Changing a nanobody against a Pseudomonas antidote protein

The target is the addiction module antidote protein from Pseudomonas.

Target sequence: MAEQFTRFDAAEFLKTPEEMAAYLDACFEEDAGDGVLIRAALNDIARAQGMTQVARDAGLGRESLYKALSSTGNPEFATIMKVMKALGLRLHATAI

Starting nanobody, numbered sequentially along the chain: EVQLVESGGGLVQPGGSLRLSCAASGFTFSESSMGWFRQAPGQEREFVAWIFPSGRLAYYSDSAKGRFTISRDNAKNTVYLQMNSLKPEDTGVYFCAKAGYGVSGDDGYESWGQGTQVTVSS

Predicted complex (target, then binder):
């Protein structure tokens, strides 16, 4: 009899700002350089905090936030910065 | 072809420990997130633990936190689950899984072996 396995959903485990920051940082390390994993990570963090509230804090419509962070989204960098601020996160650069 | 072979299960008394191993082949192990799931007879499959490709982050179900540790050795293409303070509720078949793409496993998860039986009984 075939068995189905449920998906792991990272959003369920992101409860503190520190966990969210560590998650995003790990995704930066794992991303292939095209930003796909970063967008997915931001989507997970936004879902953990509440998409409606994050959209409000970012100054975006709720539908605009969903589209921007979707698997087919291609948000402008300014949009990413607004989302980062709304999530309580700040980018930091480290030399490789 | 992707192959995942779980081992290390067995019969143990409550309070005991077991270390599960999952040998992986057929894919670029160091680029995939890995996880452990379990299923008891008559129960739904449940998430146990998850680990990033680099091993820098791991996540646990509430029942596993503080007792189980997931780890990986990318040089040996192996993921481990160290289970301590085992309880009868931990009894079940333990399955190793790899993610398709992304940390969340958007492409889903697959178990490639028959699993390894863990039985906790006095």
């Amino acid at each position: 009899m075939a068995e189905q396995f449920t998906r792991f959903d990272a959003a369920e485990f992101l409860k503190t700002p520190e966990e969210m920051a560590a998650y995003l940082d790990a995704c930066f390390e794992e991303d292939a350089g095209d930003g796909v994993l970063i967008r997915a990570a931001l989507n997970d963090i936004a879902r953990a905090q509440g998409m409606t509230q994050v959209a409000r804090d970012a100054g975006l419509g709720r539908e605009s936030l969903y589209k921007a962070l979707s698997s087919t989204g291609n948000p402008e960098f300014a949009t990413i910065m607004k989302v980062m601020k709304a999530l309580g996160l700040r980018l930091h650069a480290t030399a490789i | 072809e992707v192959q995942l072979v779980e081992s290390g299960g067995g019969l143990v008394q409550p309070g005991g420990s077991l270390r599960l191993s999952c040998a992986a082949s057929g894919f670029t192990f160091s680029e995939s997130s890995m996880g452990w799931f379990r299923q008891a007879p008559g129960q739904e499959r449940e998430f146990v633990a998850w680990i990033f490709p680099s091993g820098r982050l791991a996540y646990y179900s509430d029942s596993a936190k503080g007792r189980f540790t997931i780890s990986r050795d990318n040089a040996k293409n192996t993921v481990y689950l160290q289970m301590n303070s085992l309880k009868p509720e931990d009894t079940g078949v333990y399955f190793c899984a790899k993610a398709g793409y992304g940390v969340s496993g958007d492409d889903g998860y697959e178990s490639w072996g028959q699993g390894t039986q863990v039985t906790v009984s006095s």

All structures and binding effects here are predicted from computer-generated interfaces, not measured.

Problem: Does changing the binder's Leu57 to Gly and Tyr101 to Phe undermine the starting design, the first baseline?

Solution: Yes, predicted binding weakens. Leu57 in the CDR2 loop rests against target Ala26, and Tyr101 in CDR3 against target Val36. The variant cannot be placed reliably, so its contacts offer no explanation.

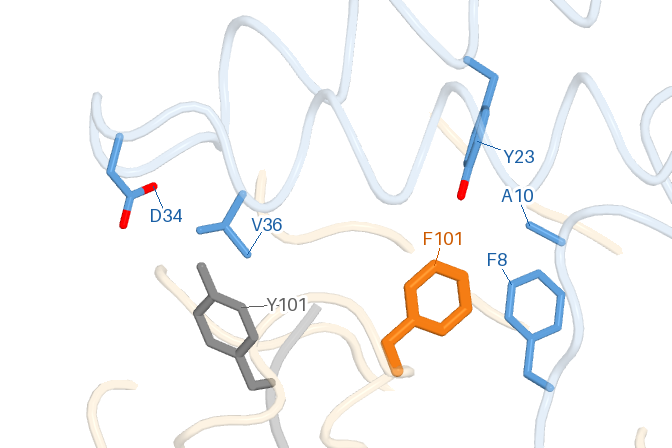
Tyr101 to Phe, overlaid on the earlier pose, with the old side chain gray, the new one orange, and target residues including Asp34 and Val36 blue. In every panel, a dashed line is a polar contact in that particular model; the text follows the consensus of the predictions, so the two can differ.

Problem: How does a variant with Asp106 to Gly and Ser111 to Lys stack up against the baseline?

Solution: Roughly level in predicted binding, so neither CDR3 change is kept. Gly106 gives up a salt bridge to target Arg7, while position 111 has no lasting contact either way. That salt bridge seems dispensable.

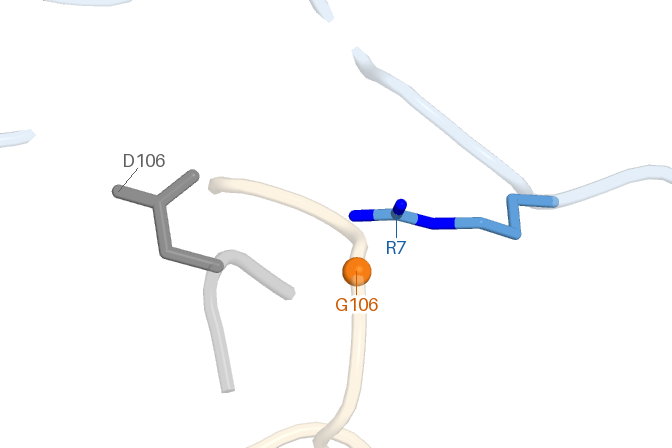
Asp106 to Gly beside target Arg7.

Problem: In which direction do Tyr59 to Asp and Gly105 to Tyr push binding?

Solution: Sharply downward, by prediction. Tyr59 in CDR2 lies against target Phe8 and Phe13, and Gly105 in CDR3 grazes target Arg7. A charge beside those greasy rings, or extra bulk at 105, could be responsible, but the variant's placement is too uncertain to tell.

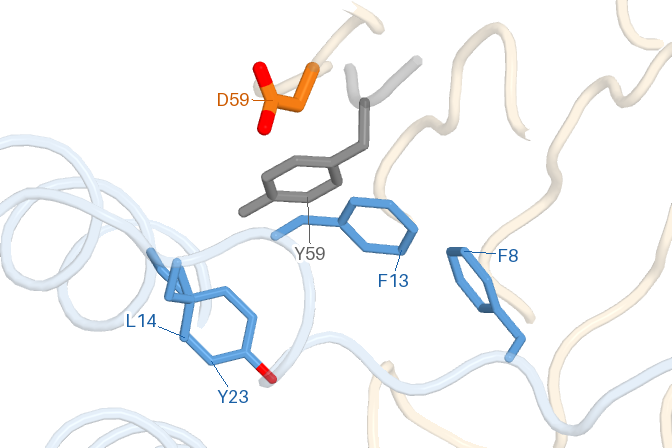
Tyr59 to Asp near target Phe8, Phe13 and Tyr23.

Problem: Are Val103 to Thr and Asp106 to Ser harmful or helpful to the complex?

Solution: Helpful in the model, and both CDR3 changes enter the baseline. Position 103 leaves target Tyr23 and only brushes target Leu37. Ser106 trades the salt bridge for a backbone-to-backbone hydrogen bond with target Phe8 and a hydrogen bond to target Asp44. A neutral hydroxyl plausibly suits that acidic neighbor better than another carboxylate, though neither change is tested alone.

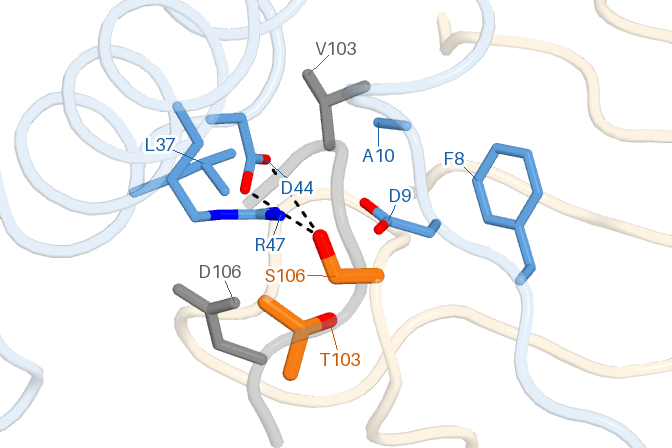
Val103 to Thr and Asp106 to Ser with target Phe8, Leu37 and Asp44.

Problem: Were the binder to carry Ser106 to Phe, how would it fare?

Solution: It is predicted to bind worse than the baseline. The ring leans on target Arg47, but the hydrogen bonds to target Phe8 and Asp44 disappear. The added packing apparently cannot replace them.

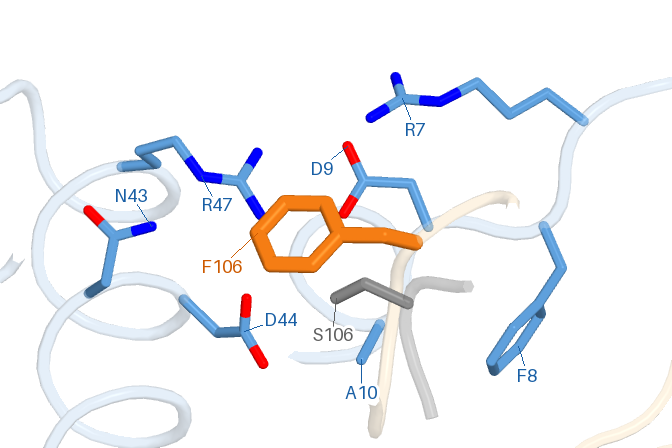
Ser106 to Phe among target Phe8, Asp44 and Arg47.

Problem: Would Ser54 to Lys be preferred over the baseline for engaging the target?

Solution: Yes, it is expected to bind better and is carried forward. Ser54 in CDR2 hydrogen-bonds to target Glu29. Lysine bonds to the backbones of target Glu29 and Asp31, lies along target Glu30, and bonds to that residue through its own backbone. Its length and positive charge probably suit this acidic stretch.

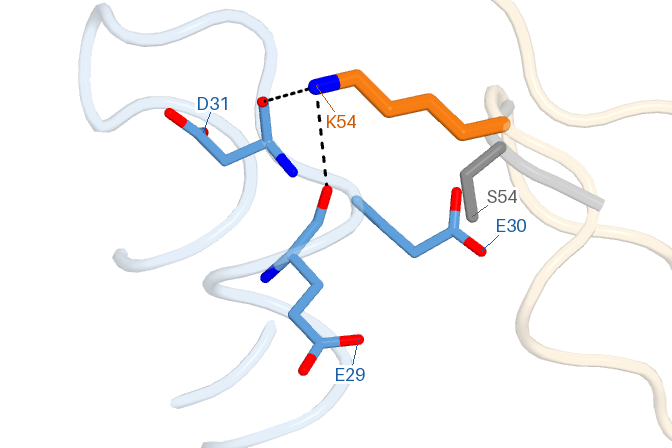
Ser54 to Lys beside target Glu29, Glu30 and Asp31.

Problem: Do Ser32 to Asn and Ser104 to Thr undermine what the baseline does well?

Solution: No, predicted binding keeps pace, though neither is adopted. Position 32 in CDR1 has no stable target contact either way. Thr104 in CDR3 preserves serine's hydrogen bond to target Asp44 and adds packing against target Ala40 and Asp44, without evident benefit.

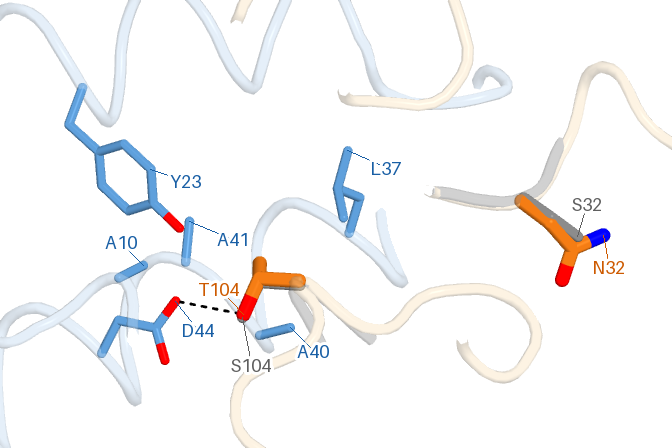
Ser104 to Thr, paired with Ser32 to Asn, with target Ala40 and Asp44.

Problem: How does Pro53 to Ser compare with the baseline?

Solution: About level in the model, so proline stays. This CDR2 residue touches target Glu30 and Leu37, whereas serine packs against and hydrogen-bonds to Glu30 alone. Binder Phe52 loses contact with both, perhaps offsetting the new bonds.

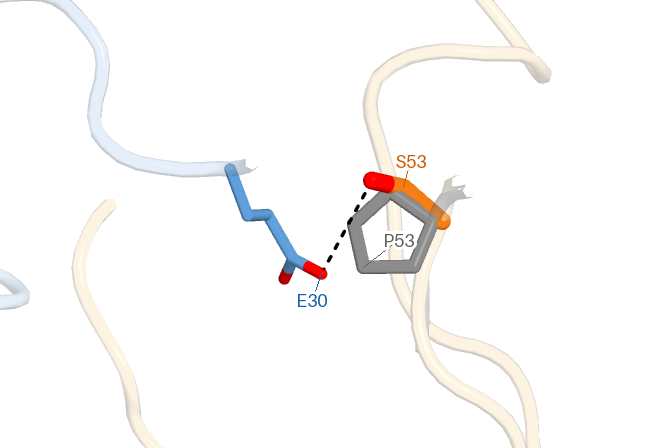
Pro53 to Ser beside target Glu30.

Problem: Which way do Lys54 to Ser and Tyr101 to Asn move binding?

Solution: Predicted binding falls steeply. Ser54 bonds to target Glu30 but loses lysine's links to the neighboring backbone. Asn101 keeps neither tyrosine's hydrogen bond to target Asp34 nor its contact with target Val36. Undoing the earlier lysine gain probably explains part of the drop, and the shorter side chain at 101 may add to it.

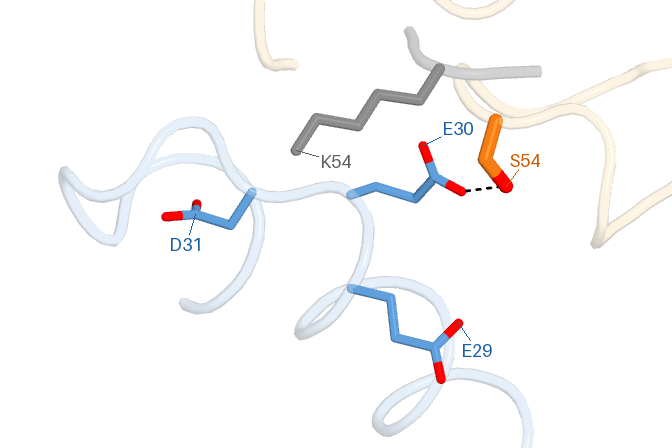
Lys54 to Ser beside target Glu29, Glu30 and Asp31.

Problem: Do Arg56 to Asn and Gly102 to His harm or help the complex?

Solution: They are predicted to harm it greatly. In CDR2, neutral Asn56 loses a salt bridge to target Glu29 and a backbone hydrogen bond to target Glu30. In CDR3, His102 loses glycine's backbone bond to target Arg39 and merely skims target Leu37 and Ala40. Either change could be responsible.

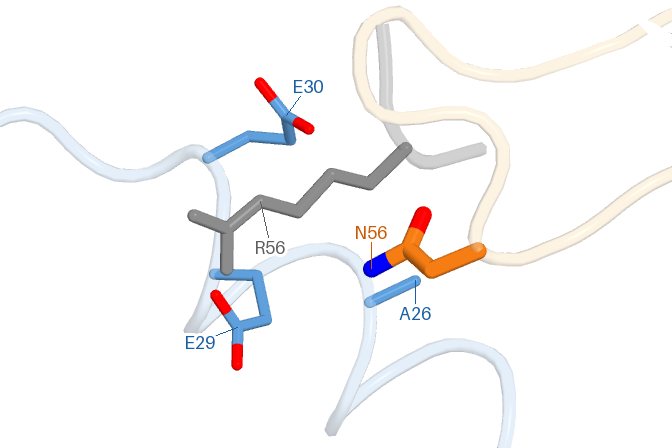
Arg56 to Asn near target Ala26, Glu29 and Glu30.

Problem: How would the binder fare with Phe52 to Arg?

Solution: Worse than the baseline, by prediction. This CDR2 ring nestles among target Phe8, Tyr23, Cys27, Glu30 and Leu37. Arginine retains only Tyr23 and Glu30 of these, adding a salt bridge to the latter. The largely hydrophobic site seems to value the ring above a charge pair.

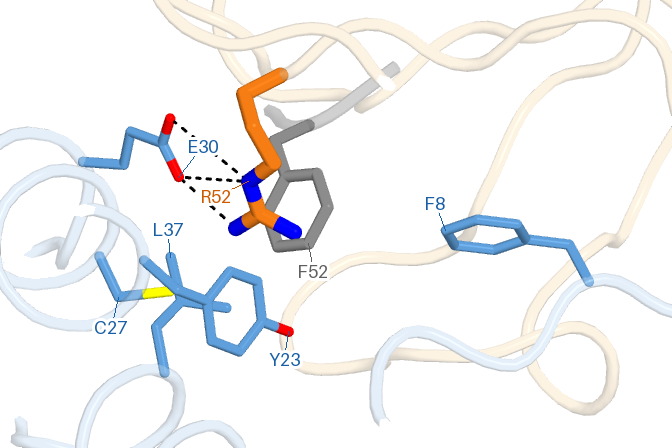
Phe52 to Arg among target Phe8, Tyr23, Cys27, Glu30 and Leu37.

Problem: Would Asp107 to Tyr be preferred over the baseline?

Solution: No, neither is expected to bind better, and aspartate stays. Asp107 in CDR3 hardly reaches target Arg7 and Ser71. Tyrosine rests against target Ala40, Ser70 and Ser71 and bonds to the backbone of target Leu69. Binder Gly102 and Ser106 loosen their contacts, which may cancel the gain.

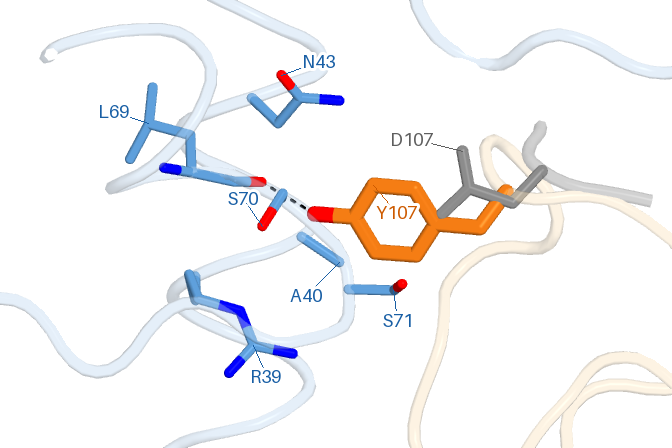
Asp107 to Tyr near target Ala40, Leu69, Ser70 and Ser71.

Problem: Does Pro53 to Asp undermine the baseline?

Solution: No, it keeps pace in the model, but is not retained. Aspartate loses proline's contact with target Leu37 and brings negative charge near target Glu29 and Glu30. New hydrogen bonds to Glu30, from its backbone and from binder Ser33, may balance the repulsion.

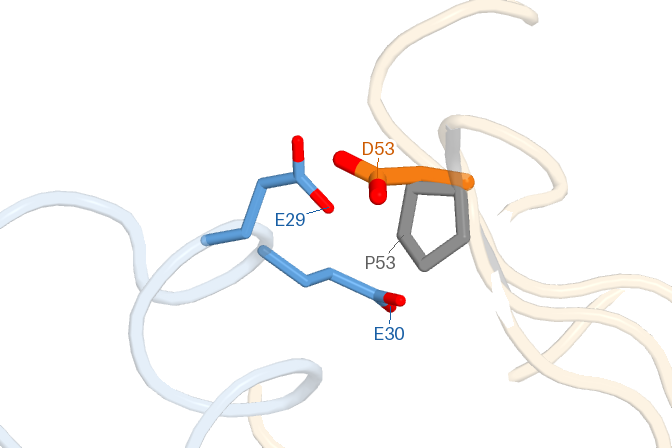
Pro53 to Asp beside target Glu29 and Glu30.

Problem: How does a variant with Ser32 to Asn and Glu110 to Tyr stack up?

Solution: Far ahead in predicted binding, and it becomes the baseline. Neither original residue holds a target contact, nor does Asn32. Tyr110 in CDR3 lies against target Phe5 and Arg7 and hydrogen-bonds to the backbone of target Phe8. A ring bearing a hydroxyl can supply both packing and bonding along this loop, a plausible explanation, although the change is not tested alone.

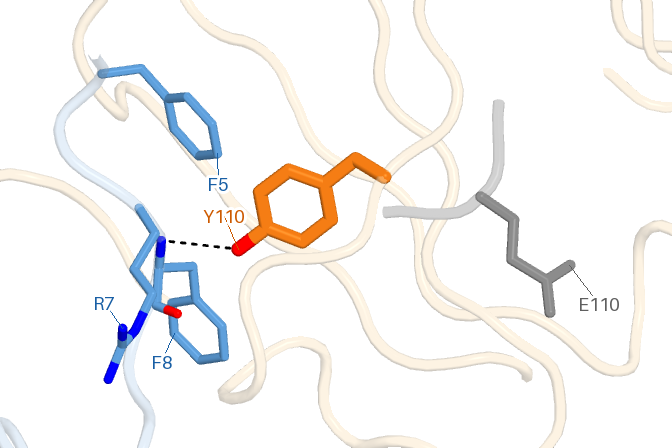
Glu110 to Tyr beside target Phe5, Arg7 and Phe8.

Problem: In which direction do Arg56 to Lys and Ser104 to Thr push binding?

Solution: Predicted binding stays about where it is, and the baseline stands. Lys56 keeps the backbone bond to target Glu30 but loses the packing and salt bridge with target Glu29. Thr104 again adds packing against target Ala40 and Asp44. These effects may be small, or may cancel.

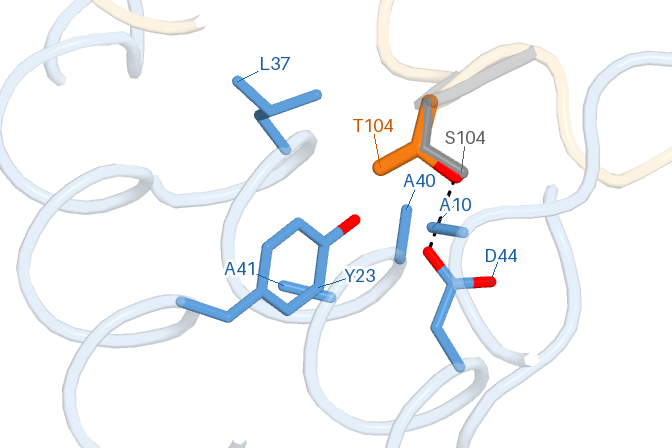
Ser104 to Thr near target Ala40 and Asp44.

Problem: Is Pro53 to Ser harmful or helpful on this newer baseline?

Solution: Harmful, the model suggests. Serine again adds hydrogen bonds to target Glu30, while binder Phe52 loses target Cys27 and Leu37, and binder Lys54 loses its bond to target Glu29. Similar losses are tolerated in earlier trials, so the contacts do not fully explain the difference.

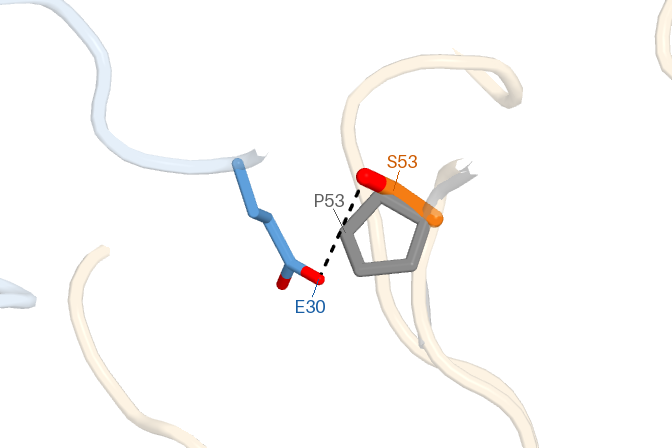
Pro53 to Ser next to target Glu30.

Problem: Were the binder to carry Phe52 to Leu, how would it fare?

Solution: It is expected to bind worse. Leucine still touches target Glu30 but loses target Phe8, Tyr23, Cys27 and Leu37. Together with the arginine result, this suggests that the site needs the ring's size and shape as well as its greasiness.

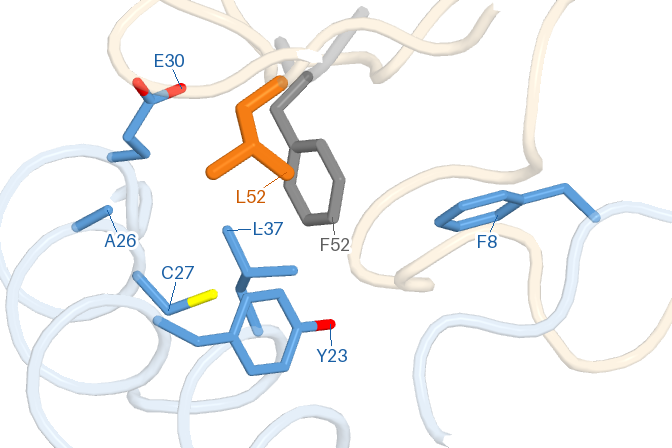
Phe52 to Leu among target Phe8, Tyr23, Cys27, Glu30 and Leu37.

Problem: Would Thr103 to Gly with Ser106 to Pro be preferred over the baseline?

Solution: No, the baseline is predicted to bind better. Gly103 gives up only glancing contacts with target Leu37 and Ala40. Pro106 meets target Arg47 but loses serine's hydrogen bonds to target Arg7, Ala10 and Asp44. Proline's lack of a hydroxyl and a backbone NH may matter, though glycine could also loosen the loop.

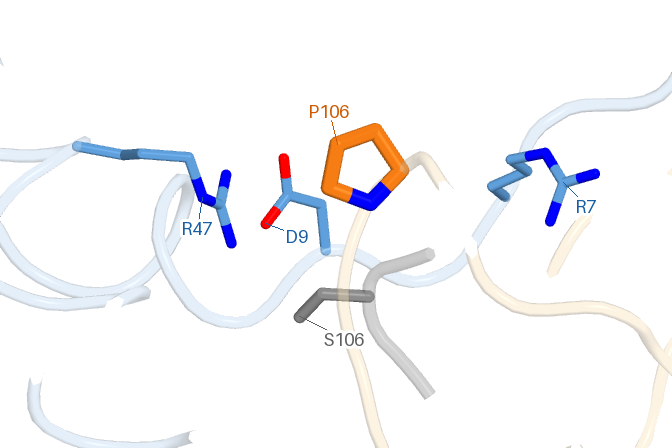
Ser106 to Pro near target Arg7, Asp9 and Arg47.

The best design overall carries Ser32 to Asn, Ser54 to Lys, Val103 to Thr, Asp106 to Ser and Glu110 to Tyr. It is predicted to bind far better than the start, with a confidently modelled interface.

Final sequence: EVQLVESGGGLVQPGGSLRLSCAASGFTFSENSMGWFRQAPGQEREFVAWIFPKGRLAYYSDSAKGRFTISRDNAKNTVYLQMNSLKPEDTGVYFCAKAGYGTSGSDGYYSWGQGTQVTVSS

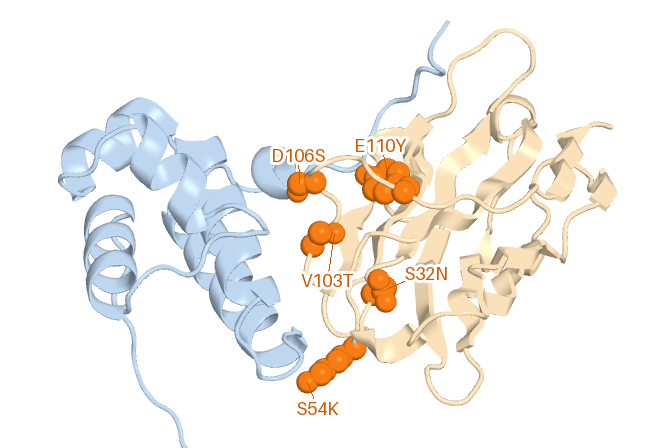
The final complex, with the target pale blue, the binder pale orange and the changed side chains as orange spheres.

The predictions favor a binder that covers the target's Phe8, Phe13 and Tyr23 patch with aromatic side chains, here Phe47, Trp50, Phe52 and Tyr59. Along the acidic stretch from target Glu29 to Asp31, they favor a long, positive lysine at binder position 54, with arginine or perhaps lysine at 56. In CDR3, they favor small hydroxyl side chains at 104 and 106 facing target Asp44. Paired changes also support tyrosine at 101, against target Asp34 and Val36, and at 110, against target Phe5, Arg7 and Phe8.

They disfavor replacing the binder's Phe52 with arginine or leucine, putting a bulky ring at 106 and, in the final design, serine at 53. Gly57, Asp59, Tyr105, Asn56, His102 and Pro106 in the binder also warrant caution, though each appears only alongside another change. Extra contacts alone, such as those of binder Tyr107, do not guarantee better predicted binding.